Scientist: How can an antibody grip a patch of Rubrivivax gelatinosus cytochrome c2 where charged side chains, which need polar partners, lie among nonpolar ones and glycine-rich loops?

The target is: ATPAELATKAGCAVCHQPTAKGLGPSYQEIAKKYKGQAGAPALMAERVRKGSVGIFGKLPMTPTPPARISDADLKLVIDWILKTP

The starting Fv is: VH: QVQLQESGPGLVKPSETLSLTCTVSGFSVSTATLHWVRQAPGKGLEWLGVIYFGGWTAYNTPFTSRLTISVDTSKNQFSLKLSSVTAADTAVYYCARTDSFVIDHWGQGTLVTVSS VL: EIVLTQSPDFQSVTPKEKVTITCRASQSVYTLLHWYQQKPDQSPKLLIKHATTLESGIPSRFSGSGSGTDFTLTINSLEAEDAATYYCQQDDSLPYTFGQGTKLEIK

Backbone model:
């Protein structure tokens, strides 16, 4: 499955669009924030797994458990997001 | 209840590896996000690195080639190894835990002196 | 790397006065800014999380405000036990960073 398909199956697309802001930031906005940070994939994975508050806005991001996306597939999705132009 | 305790040698020779262990209680290292932070005598706090829930690590830029953070789930411990130390690495070393998305518990700290 | 700049570096204060410490981030950290107190020879202790939320067990004379790049820790009616060094810390972006610290001494 493509990273886009994995992200949709995991529920990421409910809040995140490639270039337009939805309930959450676009993948483009996410990529912009994290590019240049050493260790960004680890921080992103942590925030996906545990959720987050106060980033990009007031709406919290809810946790995404391993049952919805494996660690290996999550890595593929994160790497794909970080390549967003 | 939640407690973290640093242990290891207080004196390390230059060019050797500084090795510290943090023993935790009141929670499992396997479900926690854990940090090392240091403080040189009379100086401020310096974040060294983290091991996130799930085993992923990130290190502060100056330490990426010298620092390893790892967990031992069977002993409920996590560790720091810092290679090729110099006198500039003399500091109090703290282990710490993140809860509620913030570092909320710290160990008592252990002084490590790097000296011939 | 996000630099956190605290002001002042040092302040000598009288009990019962109001004390204000500022922290300025070199870029927005949203509300991912936390305040710690460190007394001599002790570990840091969390005071304020997420810019404004008082940690459980911390006296109500402590408060935090701000978002984005400008943050303030306030101590209303300073007490003698508040003599300490105070640090802001951000965990918005890697590497995580601390401010340089603000030392408060009691006159």
């Amino acid at each position: 499955a493509t990273p886009a398909e994995l992200a949709t199956k995991a529920g990421c697309a409910v809040c995140h669009q490639p270039t337009a802001k939805g309930l959450g930031p676009s993948y483009q906005e996410i990529a912009k924030k994290y590019k240049g940070q050493a260790g960004a994939p680890a921080l992103m994975a942590e925030r996906v797994r545990k959720g987050s508050v106060g980033i990009f806005g007031k709406l919290p991001m809810t946790p995404t458990p391993p049952a919805r996306i494996s660690d290996a597939d999550l890595k593929l999705v994160i790497d794909w997001i970080l390549k967003t132009p | 209840q939640v407690q973290l305790q640093e242990s290891g040698p207080g004196l390390v020779k230059p060019s050797e590896t500084l090795s510290l262990t943090c023993t935790v209680s009141g929670f499992s290292v396997s479900t926690a996000t854990l940090h090392w932070v240091r403080q040189a005598p009379g100086k401020g706090l310096e974040w060294l690195g983290v091991i996130y829930f799930g085993g992923w690590t990130a290190y502060n830029t100056p330490f990426t080639s010298r620092l390893t953070i790892s967990v031992d789930t069977s002993k409920n411990q996590f560790s720091l190894k810092l290679s090729s130390v110099t006198a500039a690495d003399t500091a109090v070393y703290y282990c710490a835990r993140t809860d509620s998305f913030v570092i909320d518990h710290w160990g008592q700290g252990t002084l490590v002196t790097v000296s011939s | 790397e996000i630099v956190l700049t605290q002001s002042p570096d040092f302040q000598s204060v009288t009990p019962k006065e109001k004390v204000t410490i500022t922290c300025r981030a070199s870029q927005s950290v949203y509300t991912l800014l936390h305040w710690y107190q460190q007394k001599p020879d002790q570990s840091p202790k969390l005071l304020i999380k997420h810019a404004t939320t008082l940690e459980s067990g911390i006296p109500s004379r402590f408060s935090g405000s701000g978002s984005g790049t400008d943050f303030t820790l306030t101590i209303n009616s300073l007490e003698a036990e508040d003599a300490a060094t105070y640090y802001c810390q951000q965990d918005d972006s890697l590497p995580y960073t601390f401010g340089q610290g603000t030392k408060l001494e009691i006159k």

Colleague: Everything said here about binding, structures and outcomes alike, comes from computed predictions rather than measurements. Numbering is sequential along each chain. Antibody residues are marked heavy or light, and the rest are the target's.

Initially, heavy T33 hydrogen-bonds to E46 and K50, while heavy Y52, F53 and W56 lie against the same helix. Heavy F101 covers K50 through S52, and light Y30 and L32 meet I55. Light D92 forms a salt bridge with K33, and its neighbours bond to Q37 and R47.

Scientist: What does heavy T57→W do in CDR-H2?

Colleague: The modelled interface stays about the same, so the start remains the baseline. Either side chain only grazes A42, suggesting that the large ring finds little to cover. Elsewhere, heavy T33 loses its bond to K50.

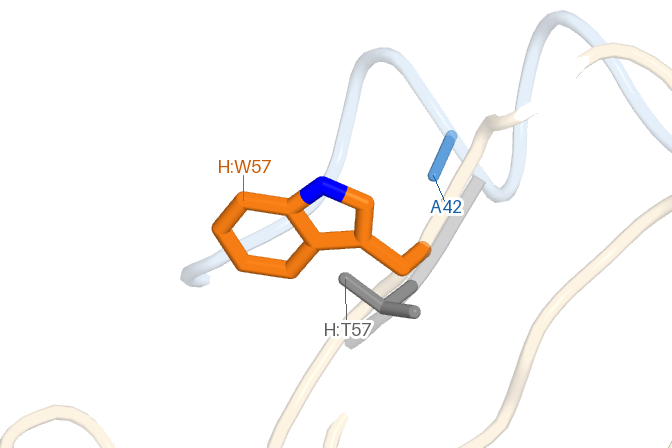
Heavy T57→W beside target A42, with the old side chain gray, the new one orange and target residues blue. Only one of the repeated predictions is pictured each time, with dashes for its possible hydrogen bonds; the text goes by what most predictions agree on, which may be fewer bonds.

Scientist: And heavy Y52→F and F53→S, with light S93→N?

Colleague: The modelled interface improves, and this candidate becomes the baseline. Heavy F52 still rests on A42, L43 and E46 without the hydroxyl. Heavy S53 trades packing against K50 for a hydrogen bond to E46, and light N93 bonds to K33 as well as Q37. Better polar pairing may help, but no single change can take the credit.

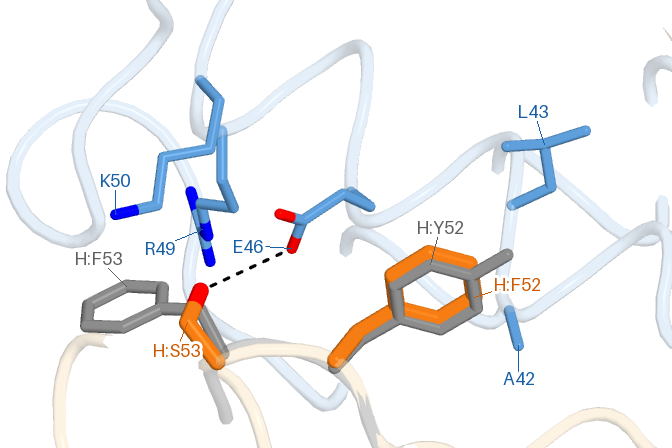
Heavy Y52→F and F53→S with target A42, L43, E46 and K50.

Scientist: What about heavy T33→I with light T31→S and N93→S?

Colleague: The modelled interface deteriorates sharply, and no reliable binding arrangement emerges. Isoleucine cannot reproduce the hydroxyl bond from heavy T33, in CDR-H1, to E46, which is a plausible cost. Light T31 has no stable contact to lose, and light S93 simply restores the starting residue.

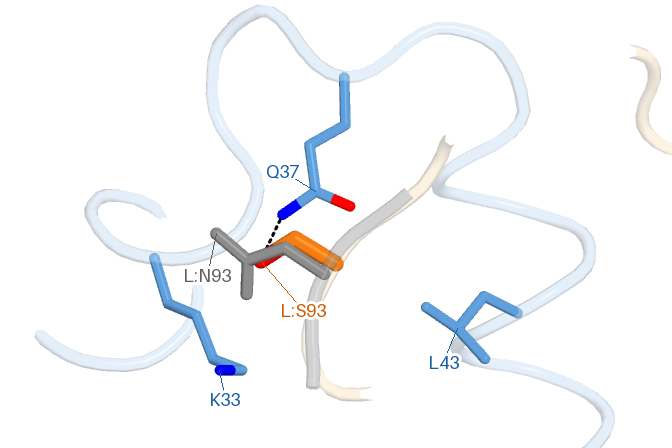
Light N93→S near target K33, Q37 and L43.

Scientist: Suppose the changes are heavy F52→Y and F101→Q, plus light L94→I?

Colleague: There is a large deterioration in the modelled interface, leaving the antibody's placement uncertain. In the baseline, heavy F101 in CDR-H3 spans K50 through V53, and light L94 lies against G39 and L43. A polar amide at the first position or altered branching at the second could disturb that packing.

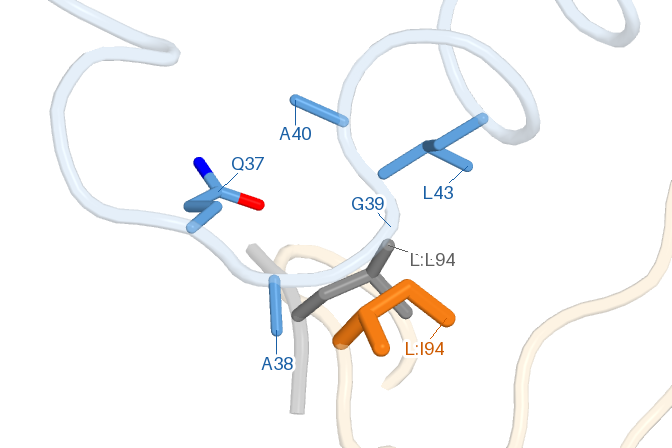
Light L94→I near target Q37, G39 and L43.

Scientist: How do light Y30→F, D92→W and N93→Y fare?

Colleague: The modelled interface deteriorates greatly, with no trustworthy new contacts to inspect. Bulky aromatics replace the CDR-L3 residues that pair with K33 and Q37, so lost charge pairing and crowding are both possible causes.

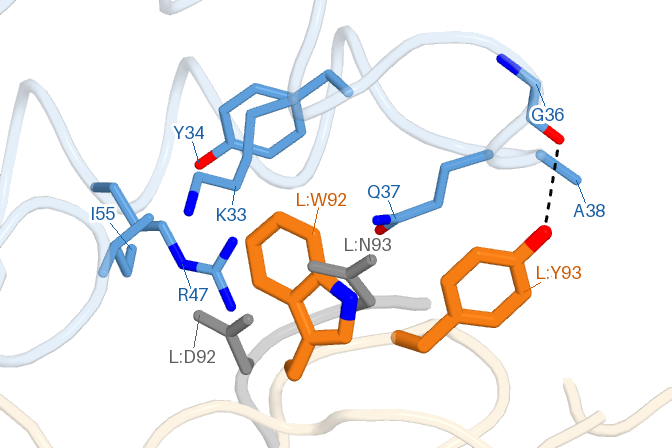
Light D92→W and N93→Y among target K33, Q37, R47 and I55.

Scientist: What does light D92→Q do alone?

Colleague: It makes the modelled interface deteriorate. Glutamine keeps the backbone bond to R47, bonds to the backbones of G54 and I55, and touches I55, but the salt bridge with K33 disappears. Those neutral contacts apparently cannot replace the charge pair.

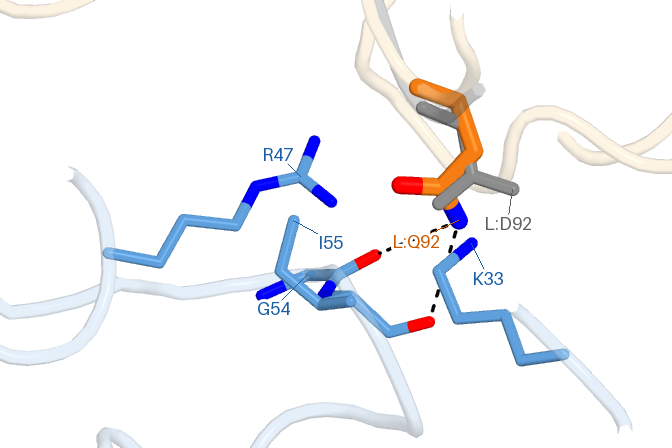
Light D92→Q with target K33, R47, G54 and I55.

Scientist: And heavy S53→D and F101→Q with light D92→E?

Colleague: The modelled interface deteriorates severely, and the docking becomes unreliable. Heavy D53 would put an acid beside E46, while heavy Q101 removes a nonpolar ring. Light E92 keeps its charge but reaches farther. Any of these could contribute.

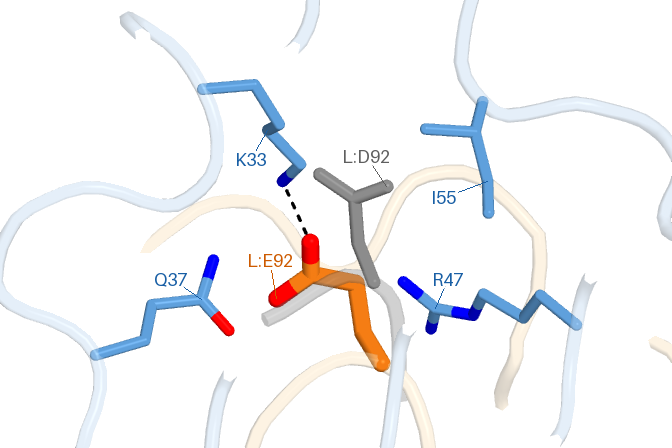
Light D92→E near target K33, Q37 and R47.

Scientist: What comes of heavy T33→S, D99→E and F101→L, with light T31→I?

Colleague: This candidate improves the modelled interface, and all its changes enter the baseline. Heavy S33 keeps the bond to E46, heavy L101 still covers K50, S52 and V53, and light I31 in CDR-L1 gains contact with G54. Neither acid at heavy 99 engages the target steadily. Aliphatic side chains may fit this glycine-rich loop well, though their effects are not isolated.

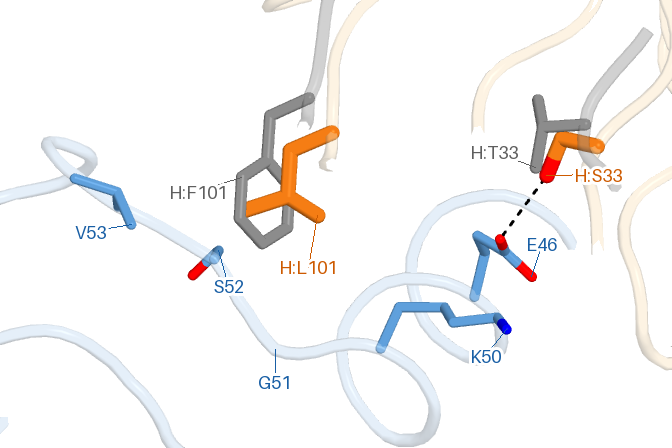
Heavy F101→L and T33→S with target E46 and K50 through V53.

Scientist: How about heavy S33→N, S53→N and L101→F, plus light Y96→E?

Colleague: The modelled interface deteriorates steeply, without a dependable pose. The serines that bond to E46 become larger amides, which may not fit. Light E96 would also put a charge near nonpolar L43, which the tyrosine just brushes.

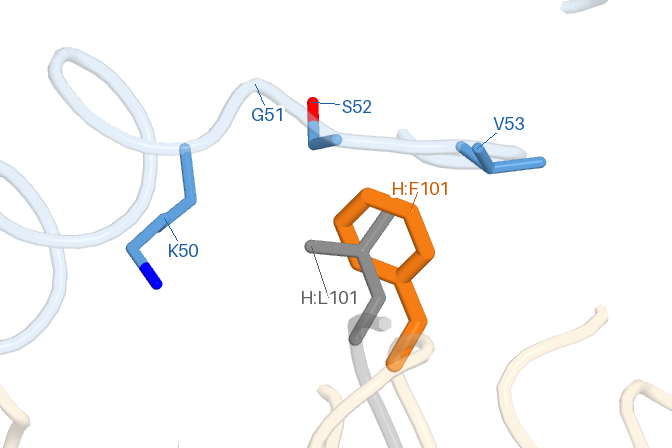
Heavy L101→F beside target K50 through V53.

Scientist: What happens with heavy T57→I and light N93→Q and L94→V?

Colleague: The modelled interface is essentially unchanged, and the baseline stands. Light Q93 touches Q37 without the former bonds to K33 and Q37. Light V94 loses the backbone bond to Q37 but still covers G39 and L43, while heavy I57 only skims A42. These particular hydrogen bonds seem dispensable.

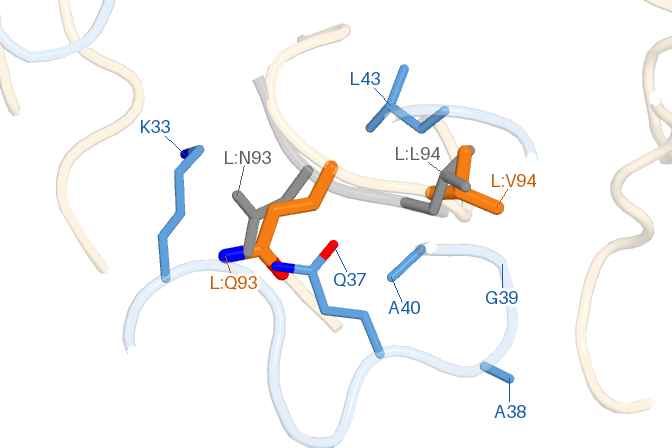
Light L94→V and N93→Q with target K33, Q37, G39 and L43.

Scientist: And heavy F52→H with light I31→N, D92→E and L94→W?

Colleague: Here the modelled interface deteriorates greatly, and no convincing complex forms. Heavy H52 and light N31 put polar groups at packing positions, light W94 may crowd G39 and L43, and light E92 may misalign the salt bridge. Their effects cannot be separated.

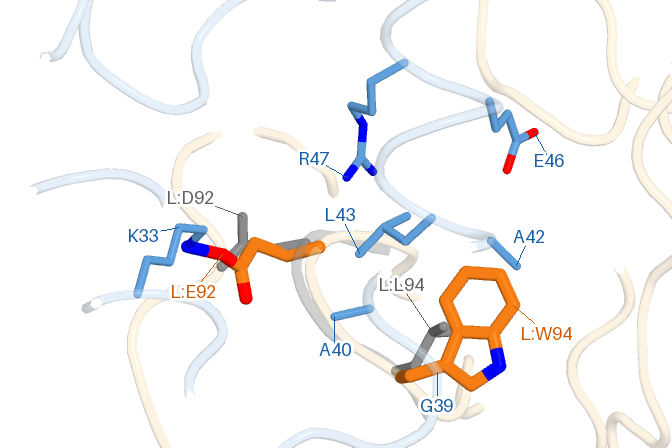
Light L94→W and D92→E near target K33, G39, L43 and R47.

Scientist: What about heavy T57→I and A58→V with light I31→Q and N93→T?

Colleague: The modelled interface holds roughly level, so nothing carries forward. Heavy V58 reaches G39, and light Q31 touches V53 and bonds to the G54 backbone. However, light T93 lacks the asparagine's hydrogen bonds, heavy L101 leaves K50, and light Y30 leaves F56. Gains and losses may cancel.

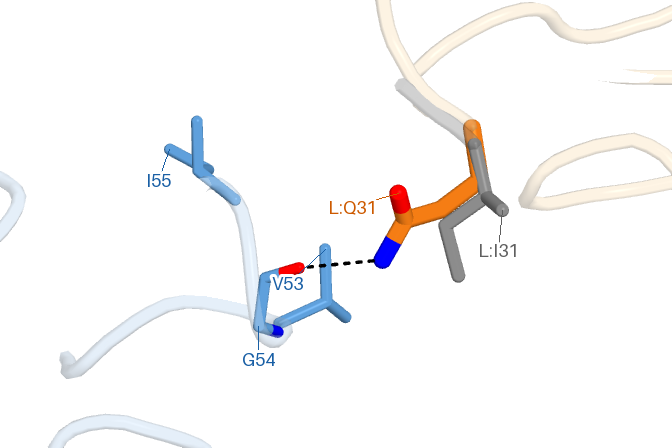
Light I31→Q beside target V53, G54 and I55.

Scientist: How does the candidate with heavy S53→E and T57→I and light N93→T compare?

Colleague: Its modelled interface deteriorates. Heavy E53 gains a salt bridge with K50 but gives up the serine's side-chain and backbone bonds to E46. The other changes also occur in the preceding, neutral candidate, so I suspect the glutamate, perhaps because it sits near acidic E46.

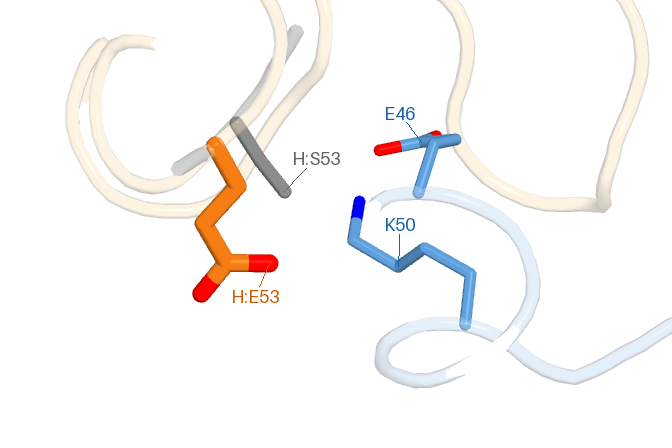
Heavy S53→E with target E46 and K50.

Scientist: And heavy G54→S, T57→I and A58→V, all in CDR-H2?

Colleague: Together they improve the modelled interface and become part of the baseline. Heavy V58 meets G39, where alanine has no steady contact, while heavy S54 merely grazes E46 and heavy I57 makes no lasting contact. Valine may help by covering exposed backbone, but it also appears in a neutral candidate, so the contacts explain this only partly.

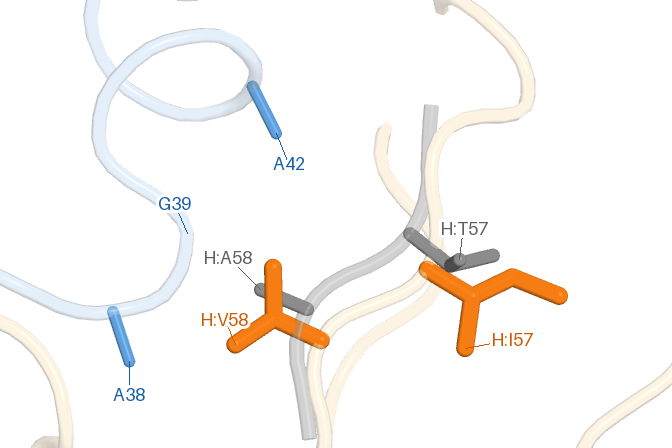
Heavy A58→V and T57→I near target A38, G39 and A42.

Scientist: What follows from heavy S53→R, W56→V and L101→E, with light L32→M?

Colleague: The modelled interface deteriorates drastically, and its geometry is unresolved. Heavy R53 may be too large for the serine's place at E46, and heavy V56 offers less surface to P41 and A42. Heavy E101 puts a charge at a packing position, while light M32 alters a partner of I55.

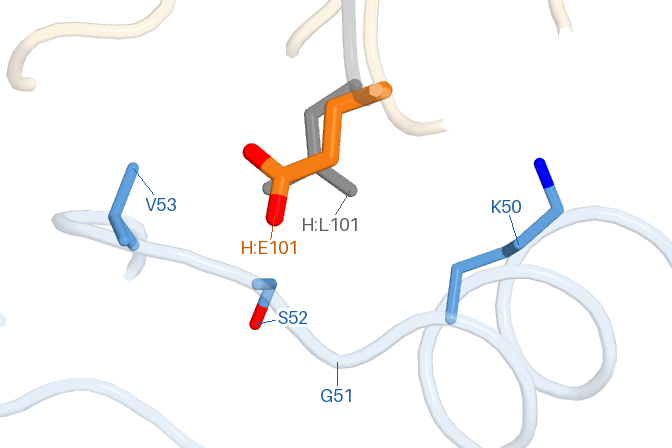
Heavy L101→E beside target K50 through V53.

Scientist: What does light N93→T do by itself?

Colleague: It leaves the modelled interface much as it is, and the baseline keeps asparagine. Threonine stays against Q37 without hydrogen-bonding to it, further evidence that this bond contributes little.

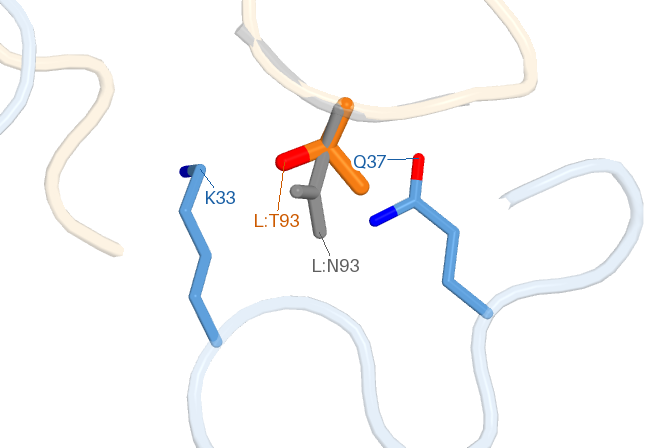
Light N93→T with target K33 and Q37.

Scientist: And heavy D104→L in CDR-H3?

Colleague: The modelled interface improves slightly, and the change joins the baseline. Neither residue touches the target consistently, so the contacts do not explain the gain.

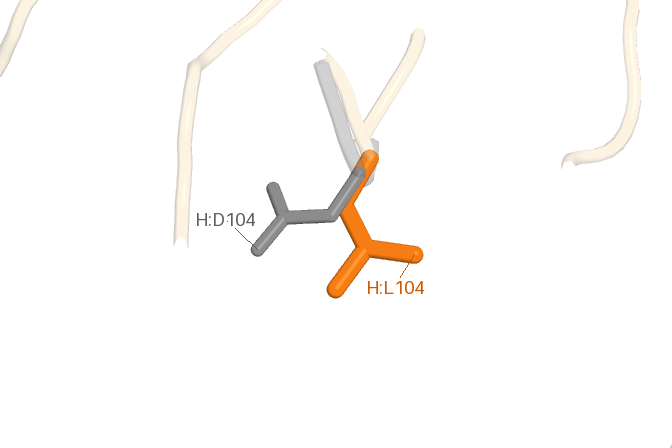
Heavy D104→L, with no target residue close enough to draw.

Scientist: What about heavy F52→Y, V58→A and L101→F, with light N93→T?

Colleague: The modelled interface deteriorates sharply. Heavy A58 loses G39 and light T93 loses the bond to Q37, yet heavy Y52 and F101 keep their predecessors' partners. Since light N93→T is about neutral alone, the heavy reversions are likelier causes, although the contacts hardly account for so large a drop.

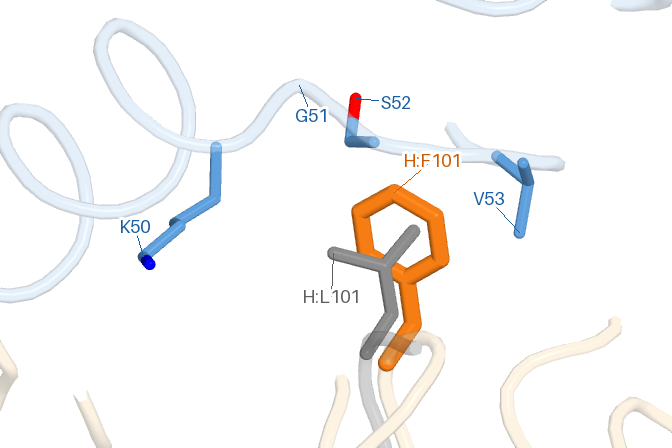
Heavy L101→F against target K50, G51, S52 and V53.

Scientist: Which design comes out best overall?

Colleague: The one carrying heavy T33→S, Y52→F, F53→S, G54→S, T57→I, A58→V, D99→E, F101→L and D104→L, with light T31→I and S93→N. Its modelled interface improves greatly on the start, though the prediction is only moderately confident.

Its sequence is: VH: QVQLQESGPGLVKPSETLSLTCTVSGFSVSTASLHWVRQAPGKGLEWLGVIFSSGWIVYNTPFTSRLTISVDTSKNQFSLKLSSVTAADTAVYYCARTESLVILHWGQGTLVTVSS VL: EIVLTQSPDFQSVTPKEKVTITCRASQSVYILLHWYQQKPDQSPKLLIKHATTLESGIPSRFSGSGSGTDFTLTINSLEAEDAATYYCQQDDNLPYTFGQGTKLEIK

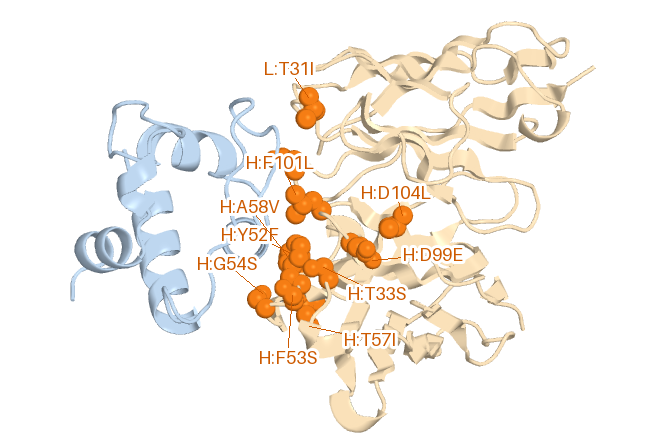
The whole final complex, with the target pale blue, the binder pale orange and side chains that differ from the start as orange spheres.

Scientist: So what does this target want from a binder?

Colleague: The predictions favor short polar side chains surrounded by nonpolar packing. Aspartate at light 92, paired with K33, has the most direct support. Small hydroxyl residues at heavy 33 and 53 suit E46, while the CDR-L3 backbone bonds to R47.

For packing, they favor heavy F52 and W56 on the helix around A42, heavy V58 and light L94 around G39, and heavy L101 with light Y30, I31 and L32 along K50 through F56. These preferences are less certain, since they come from combined changes or retained contacts. Heavy 57 and light 93 tolerate several side chains.

They argue against neutralizing light 92 and, more tentatively, against charges at heavy 53, polar residues at heavy 101 and bulky aromatics at light 92 through 94. Here, an added contact is not expected to strengthen binding if it costs the pairing of light D92 with K33 or of heavy S53 with E46.